Designing a minibinder against a bacterial DUF7718 domain-containing protein

The binder covered a surface of this DUF7718 domain-containing protein made of aromatic-rich strands, an adjoining loop and a helical face with both acidic and basic side chains. The binder, a helical protein of 88 residues, met it mainly through its second and third helices. All structures and binding outcomes here were computed, not measured.

Target sequence: MPKKEYKYPLTDIDVLHISFETKGGKLVQFSIRYRALIQSRWRTVLGVDNWYGTPHKHVYHKNGKEYKFPIYMDSQSAFDSMKSDIAQRYEKIKENYLYAT

Starting binder sequence: QSLREKIIKLAKKYEKEGSEKTLESLYSALLMAIQRDAEDSGMSYESILKLNELTEKRYKEAKKNGKIKTVKDVLKFIDDIADEVLNQ

This is the structural model for those sequences.
């Protein structure tokens, strides 16, 4: 039942909100939320979690639309891969949030 | 650790270990690379979701039919999907 929550800053205006829970040393639940300061408001740009049983990526648009993509990895692999990917690609991810269709 | 670096590492691990789990991890990493390329090329998210569903369906069928046994098979499968996307 140990649950940890922390913020991992990328820049002054880009931050990851990370939570995870382990049982017996195994990752059972996690959430990564990339939040950015956009037009004076903190917005969730991208989310990754396994709340519904399997890892999923939640892609948000500035216009309020949300798209949900399965991640075909176990939860530990999904967590490690997505944390690293967001940390490396957050500028492109934010660009997609602002300008993609 | 970039996605490209992860793919190279998984391919090298397969050469040494040859495990089904490593092969599935390689497929997953390559599928993510295709999704990112489609996003970066301006494909709509509705179209990317359809591409995902089609790719996964075809991969499962290829595995069931014995066509996915090695790293080469996965790479060929992914290349074929990528070519199909780019040539539409």
């Amino acid at each position: 039942m140990p649950k940890k929550e922390y913020k991992y800053p990328l820049t002054d205006i880009d931050v990851l909100h990370i939570s995870f829970e382990t049982k017996g040393g195994k990752l059972v639940q996690f959430s990564i939320r990339y939040r950015a300061l956009i037009q004076s408001r903190w917005r969730t740009v991208l989310g990754v979690d396994n709340w519904y049983g399997t890892p999923h990526k939640h892609v948000y648009h500035k216009n309020g639309k949300e798209y949900k993509f399965p991640i075909y990895m176990d939860s530990q692999s999904a967590f490690d891969s997505m944390k690293s990917d967001i940390a490396q690609r957050y500028e492109k991810i934010k660009e997609n949030y602002l300008y993609a269709t | 650790q970039s996605l490209r670096e992860k793919i190279i590492k998984l391919a090298k691990k397969y050469e040494k270990e040859g495990s089904e789990k490593t092969l599935e991890s390689l497929y997953s990493a390559l599928l993510m690379a295709i999704q990112r390329d489609a996003e970066d090329s301006g494909m709509s998210y509705e179209s990317i979701l359809k591409l995902n569903e089609l790719t996964e369906k075809r991969y499962k069928e290829a595995k069931k039919n014995g066509k996915i046994k090695t790293v080469k098979d996965v790479l060929k499968f992914i290349d074929d999907i990528a070519d199909e996307v780019l040539n539409q």

Each round mutated the baseline, meaning the best binder so far, which was initially the starting sequence.

Round 1 changed arginine 36 to glutamate and leucine 49 to alanine. With these in place, the target was predicted to be engaged about as well as by the baseline, which was kept. In helix 2, Arg36 had formed a salt bridge with target Asp85 while lying near the like-charged Arg89. Glu36 reversed the arrangement, perhaps trading one repulsion for another. In helix 3, Ala49 gave up most of the leucine's contact with target Phe69.

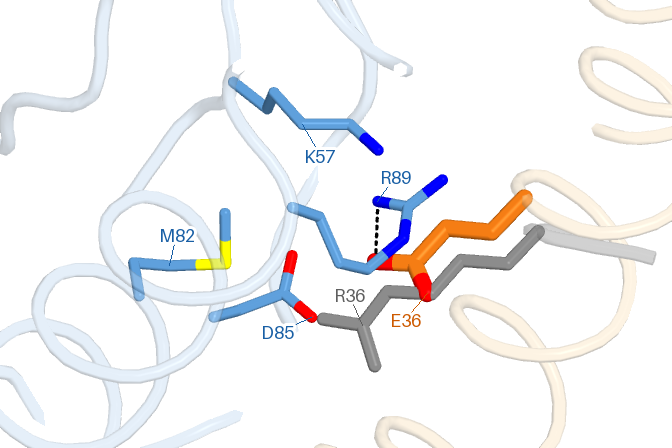
Arginine 36 to glutamate near target Asp85 and Arg89, with the old side chain gray, the new one orange and target residues blue. Here and below, any dashes link polar atoms that lie close in one sampled model; the text counts only contacts that most of the models share.

Round 2 changed lysine 6 to leucine and serine 28 to glycine. For this variant, predicted binding improved, and it became the baseline. Lys6, in helix 1, had hydrogen-bonded to target Ser81, while Ser28, in helix 2, had lain against target Tyr72 and Met73 and bonded to the Tyr72 backbone. Both replacements only grazed the target, so the contacts did not explain the gain.

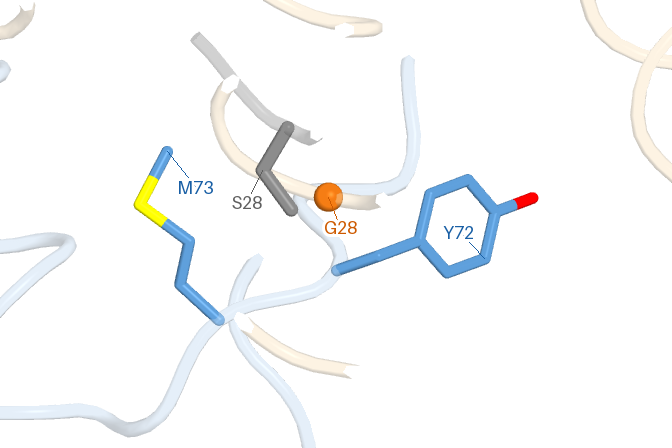
Serine 28 to glycine beside target Tyr72 and Met73.

Round 3 changed glutamate 24 to alanine, arginine 36 to glutamine and isoleucine 48 to phenylalanine. Together these weakened the modelled interaction and were dropped. Gln36 replaced the salt bridge to target Asp85 with a hydrogen bond. Position 24 still only brushed target Tyr72, and position 48 still rested on target Phe69, leaving no clear culprit.

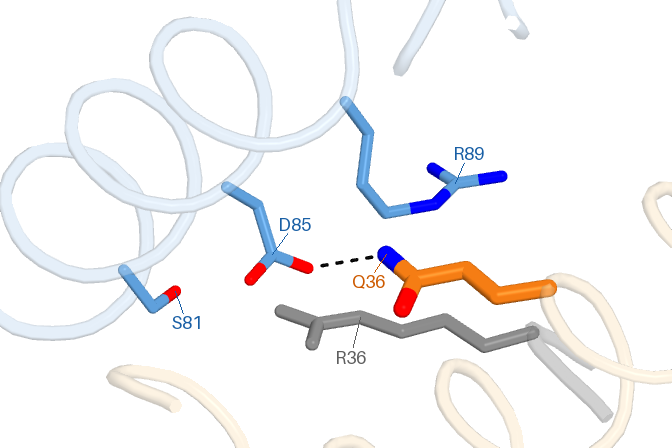
Arginine 36 to glutamine near target Ser81, Asp85 and Arg89.

Round 4 assessed leucine 31 to serine, glutamate 39 to leucine and glutamate 46 to isoleucine, and predicted binding was weaker than the baseline's. Ser31 lost the leucine's hydrophobic contact with target Tyr72. Ile46 still leaned on target Tyr67 but could not hydrogen-bond to it as the glutamate had, and position 39 stayed marginal. Either loss may have mattered.

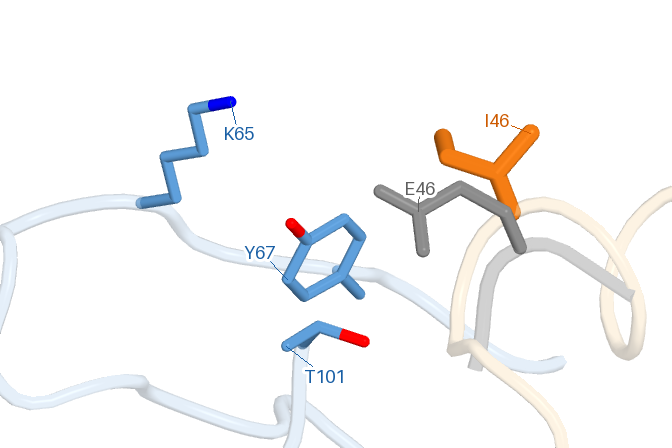
Glutamate 46 to isoleucine near target Lys65 and Tyr67.

Round 5 modelled glutamate 24 to glutamine, glutamate 39 to proline and glutamate 46 to tryptophan, which appeared to impair binding severely. The binder could not be placed reliably, so no new contacts could be read. Proline lacks the backbone NH that a helix needs and may have disrupted helix 2, though it was not tested alone.

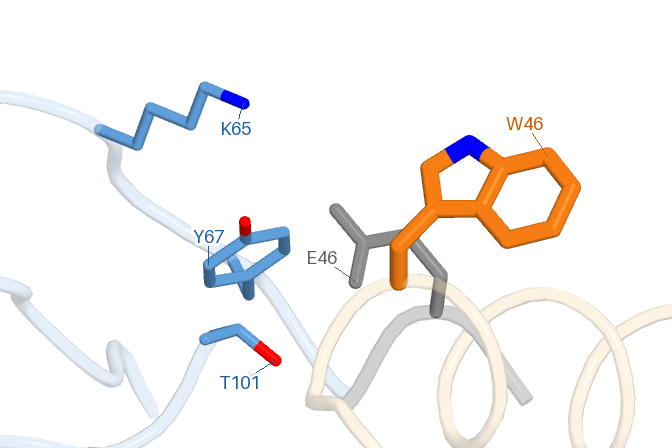
Glutamate 46 to tryptophan, shown with target Lys65, Tyr67 and Thr101.

Round 6 changed glutamate 39 to tyrosine, tyrosine 45 to histidine and glutamate 46 to histidine. Against the target, this form was predicted to perform worse than the baseline. Tyr39 reached target Lys92 and Asn96, and His45 kept the tyrosine's strand contacts while adding a hydrogen bond to target His61. His46, however, lost the bond to target Tyr67 and most of that contact, which may have outweighed the additions.

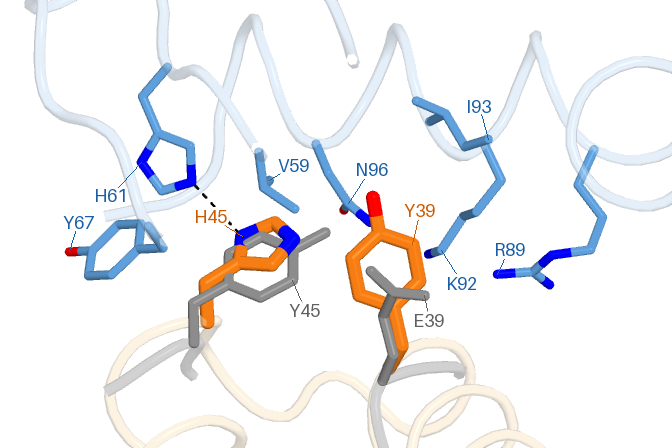
Tyrosine 45 to histidine and glutamate 39 to tyrosine near target His61, Tyr67, Lys92 and Asn96.

Round 7 changed serine 2 to threonine, arginine 36 to asparagine and aspartate 73 to glutamate. With these in place, the target was engaged better in the prediction, and all were carried forward. Asn36 hydrogen-bonded to both target Asp85 and Arg89, as a neutral amide can without repelling either. Thr2 only skimmed the target and binder Glu73 had no lasting contact. Asn36 was thus a plausible contributor, although the amide in round 3 had accompanied a loss.

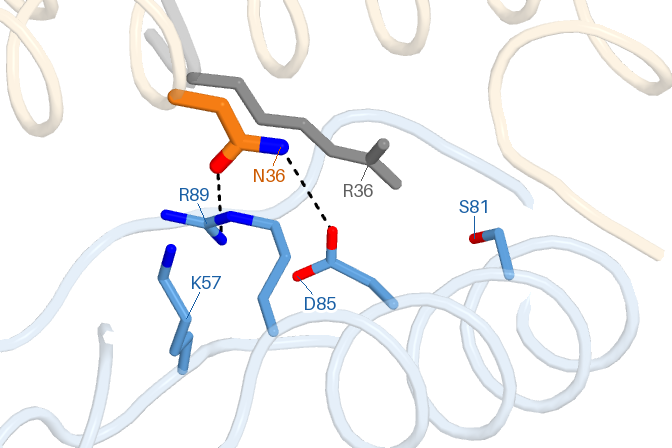
Arginine 36 to asparagine near target Asp85 and Arg89.

Round 8 changed glutamine 1 to methionine, asparagine 36 to arginine and tyrosine 45 to glycine. For this variant, predicted binding deteriorated sharply. Tyr45 had spanned target Val59, Tyr67 and Phe69 and hydrogen-bonded to Asn96. Glycine left that surface largely uncovered and may also have loosened helix 3. Arg36 brought back the like-charge pairing with target Arg89, while position 1 stayed peripheral.

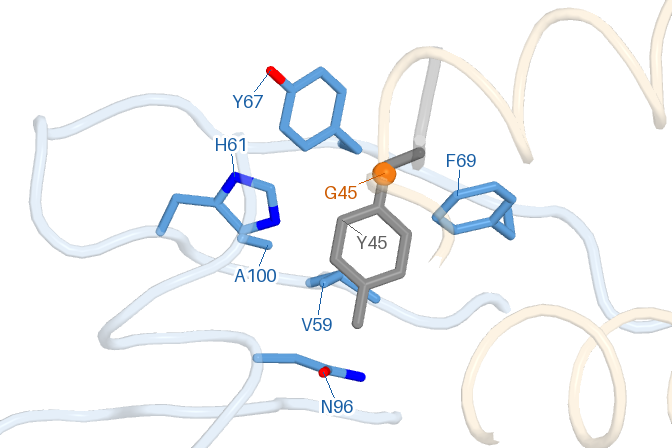
Tyrosine 45 to glycine near target Val59, Tyr67, Phe69 and Asn96.

Round 9 changed only glutamate 56 to histidine, in helix 3. This mutation strengthened the modelled interaction and joined the baseline. Both side chains lay against target Tyr72, so the contacts alone gave no reason, but a mostly neutral ring may suit an aromatic neighbor better than a carboxylate does.

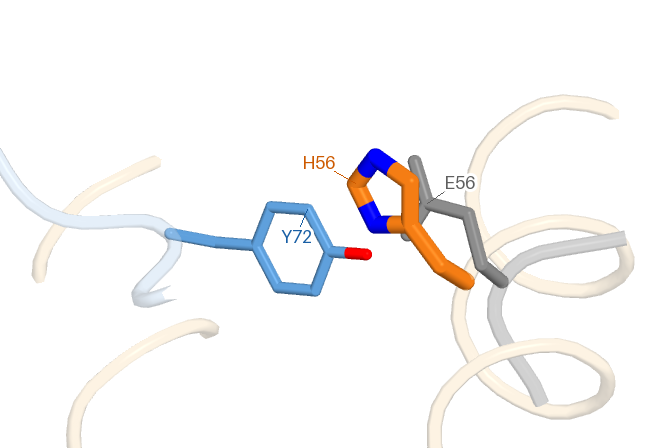
Glutamate 56 to histidine beside target Tyr72.

Round 10 assessed aspartate 79 to lysine, and predicted binding was on par with the baseline, which stayed. This helix 4 position had no persistent target contact with either charge.

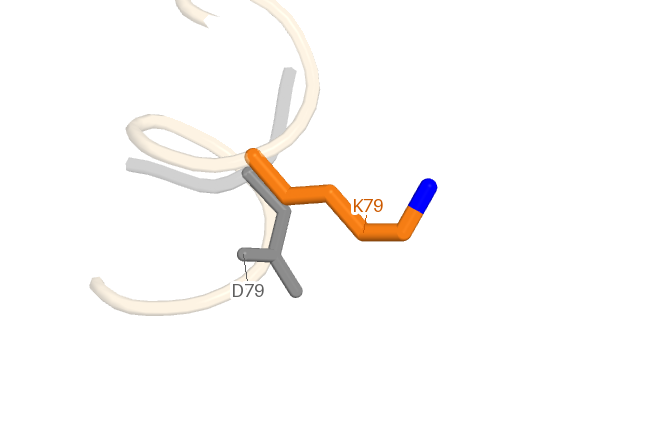
Aspartate 79 to lysine, with no target residue close enough to draw.

Round 11 modelled glutamate 17 to threonine and asparagine 52 to alanine, which appeared to leave binding about the same and were not kept. Position 17 lay off the interface, and Ala52 gave up only a glancing contact with target Pro70 and Tyr72.

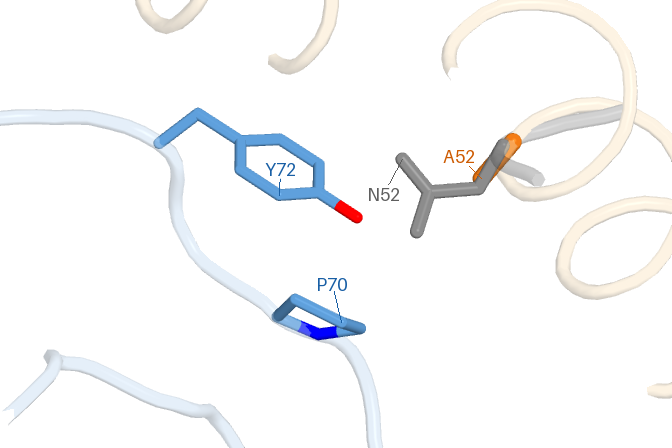
Asparagine 52 to alanine near target Pro70 and Tyr72.

Round 12 changed leucine 6 to lysine and methionine 32 to alanine. This form was predicted to perform worse against the target than the baseline. Met32, in helix 2, had nestled among target Ile71, Met73 and Met82, a hydrophobic patch that alanine was probably too short to fill. Position 6 made only faint contact either way, though its reversion may have contributed.

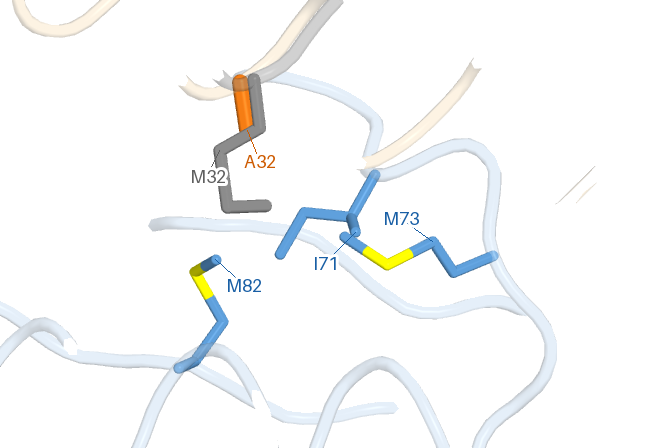
Methionine 32 to alanine near target Ile71, Met73 and Met82.

Round 13 changed serine 25 to arginine, methionine 32 to alanine and glutamate 46 to asparagine. With these in place, the target was predicted to be engaged far worse than by the baseline. Arg25 exchanged the serine's side-chain and backbone hydrogen bonds with target Asp74 for a salt bridge and a bond to Ser77. Ala32 again vacated the hydrophobic patch, and Asn46 lost a salt bridge to target Lys65 and most contact with Tyr67. The new charge pair apparently could not offset these losses.

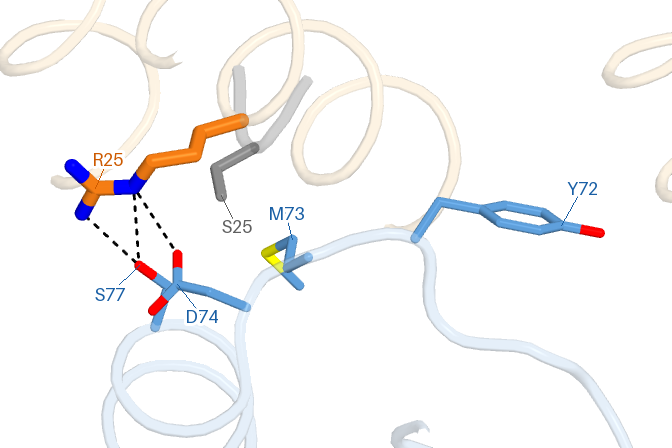
Serine 25 to arginine near target Asp74 and Ser77.

Round 14 changed serine 25 to asparagine, leucine 49 to glutamate and asparagine 52 to alanine. For this variant, predicted binding improved, making it the baseline. Asn25 preserved the bonds to target Asp74 and added contact with Met73. Glu49 still lay along target Tyr67 and Phe69 and also hydrogen-bonded to the Lys68 backbone. Ala52 stayed marginal, as in round 11, so the other mutations were the likelier contributors.

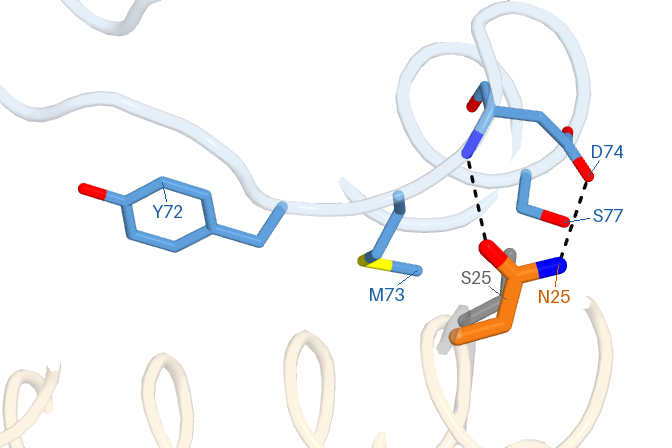
Serine 25 to asparagine near target Met73 and Asp74.

Round 15 changed lysine 13 to glutamate and leucine 75 to methionine. These left the modelled interaction essentially alone and were not adopted. Neither position, in helices 1 and 4 respectively, engaged the target before or after.

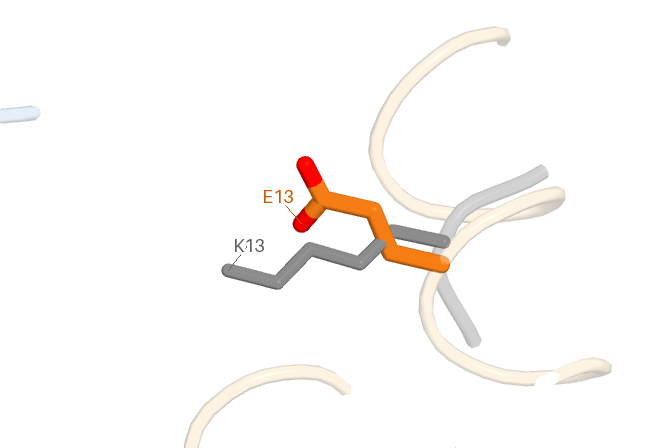
Lysine 13 to glutamate, with no target residue close enough to draw.

Round 16 assessed asparagine 25 to serine, glycine 28 to serine and methionine 32 to alanine, and predicted binding was much weaker than the baseline's. Ser28 regained its bond to the target Tyr72 backbone, but Ser25 only grazed Asp74 and Ala32 left the hydrophobic patch entirely. Binder Lys21 and Tyr27 also lost packing against the target loop, suggesting a broader loosening of helix 2.

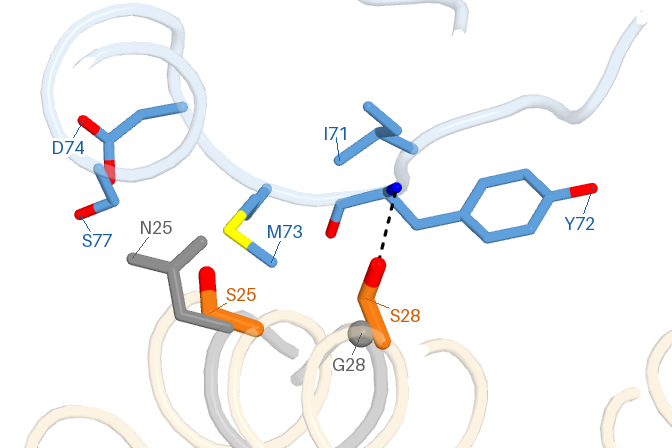
Asparagine 25 to serine and glycine 28 to serine near target Tyr72, Met73 and Asp74.

Round 17 modelled serine 19 to aspartate, which appeared to leave binding unaffected and was not retained. Neither side chain at this binder loop position held on to the target.

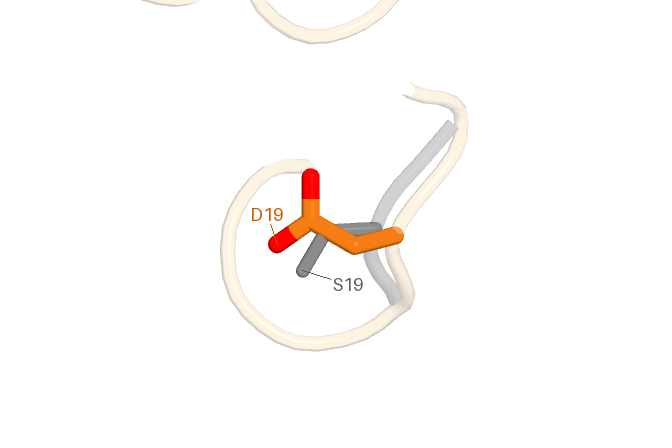
Serine 19 to aspartate, with no target residue close enough to draw.

The best design overall came from round 14 and carried the mutations of rounds 2, 7, 9 and 14. It was predicted to bind far better than the starting design, with a confidently modelled interface.

Final binder sequence: QTLRELIIKLAKKYEKEGSEKTLENLYGALLMAIQNDAEDSGMSYESIEKLAELTHKRYKEAKKNGKIKTVKEVLKFIDDIADEVLNQ

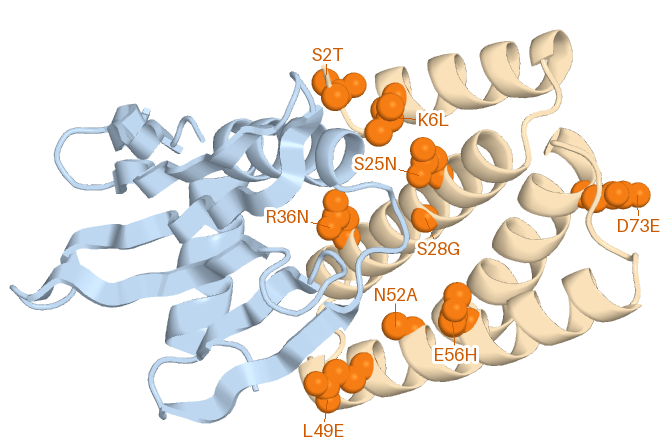
The final complex, with the target pale blue, the binder pale orange and side chains that differ from the start as orange spheres.

The predictions favored a binder that covered the target's nonpolar patches: a long hydrophobic side chain at binder position 32 for Ile71, Met73 and Met82, tyrosine at 45 for Val59, Tyr67 and Phe69, and isoleucine at 48 for Phe69. Target Tyr72 was best served by binder Tyr27, Leu31 and His56, with glycine nearby at 28. Only His56 was isolated as a gain, so the other preferences were inferred from contacts and combined mutations.

Among polar groups, the favored design placed binder Asn25 and Lys21 at target Asp74, Asn36 between target Asp85 and Arg89, and Glu39 and Asp40 against target Arg89. It kept binder Glu46 and set Glu49 along the target strand. The predictions argued against shrinking binder Met32, Tyr45 or Leu31, replacing Glu46, or putting proline in helix 2, and additional contacts alone did not ensure a better design.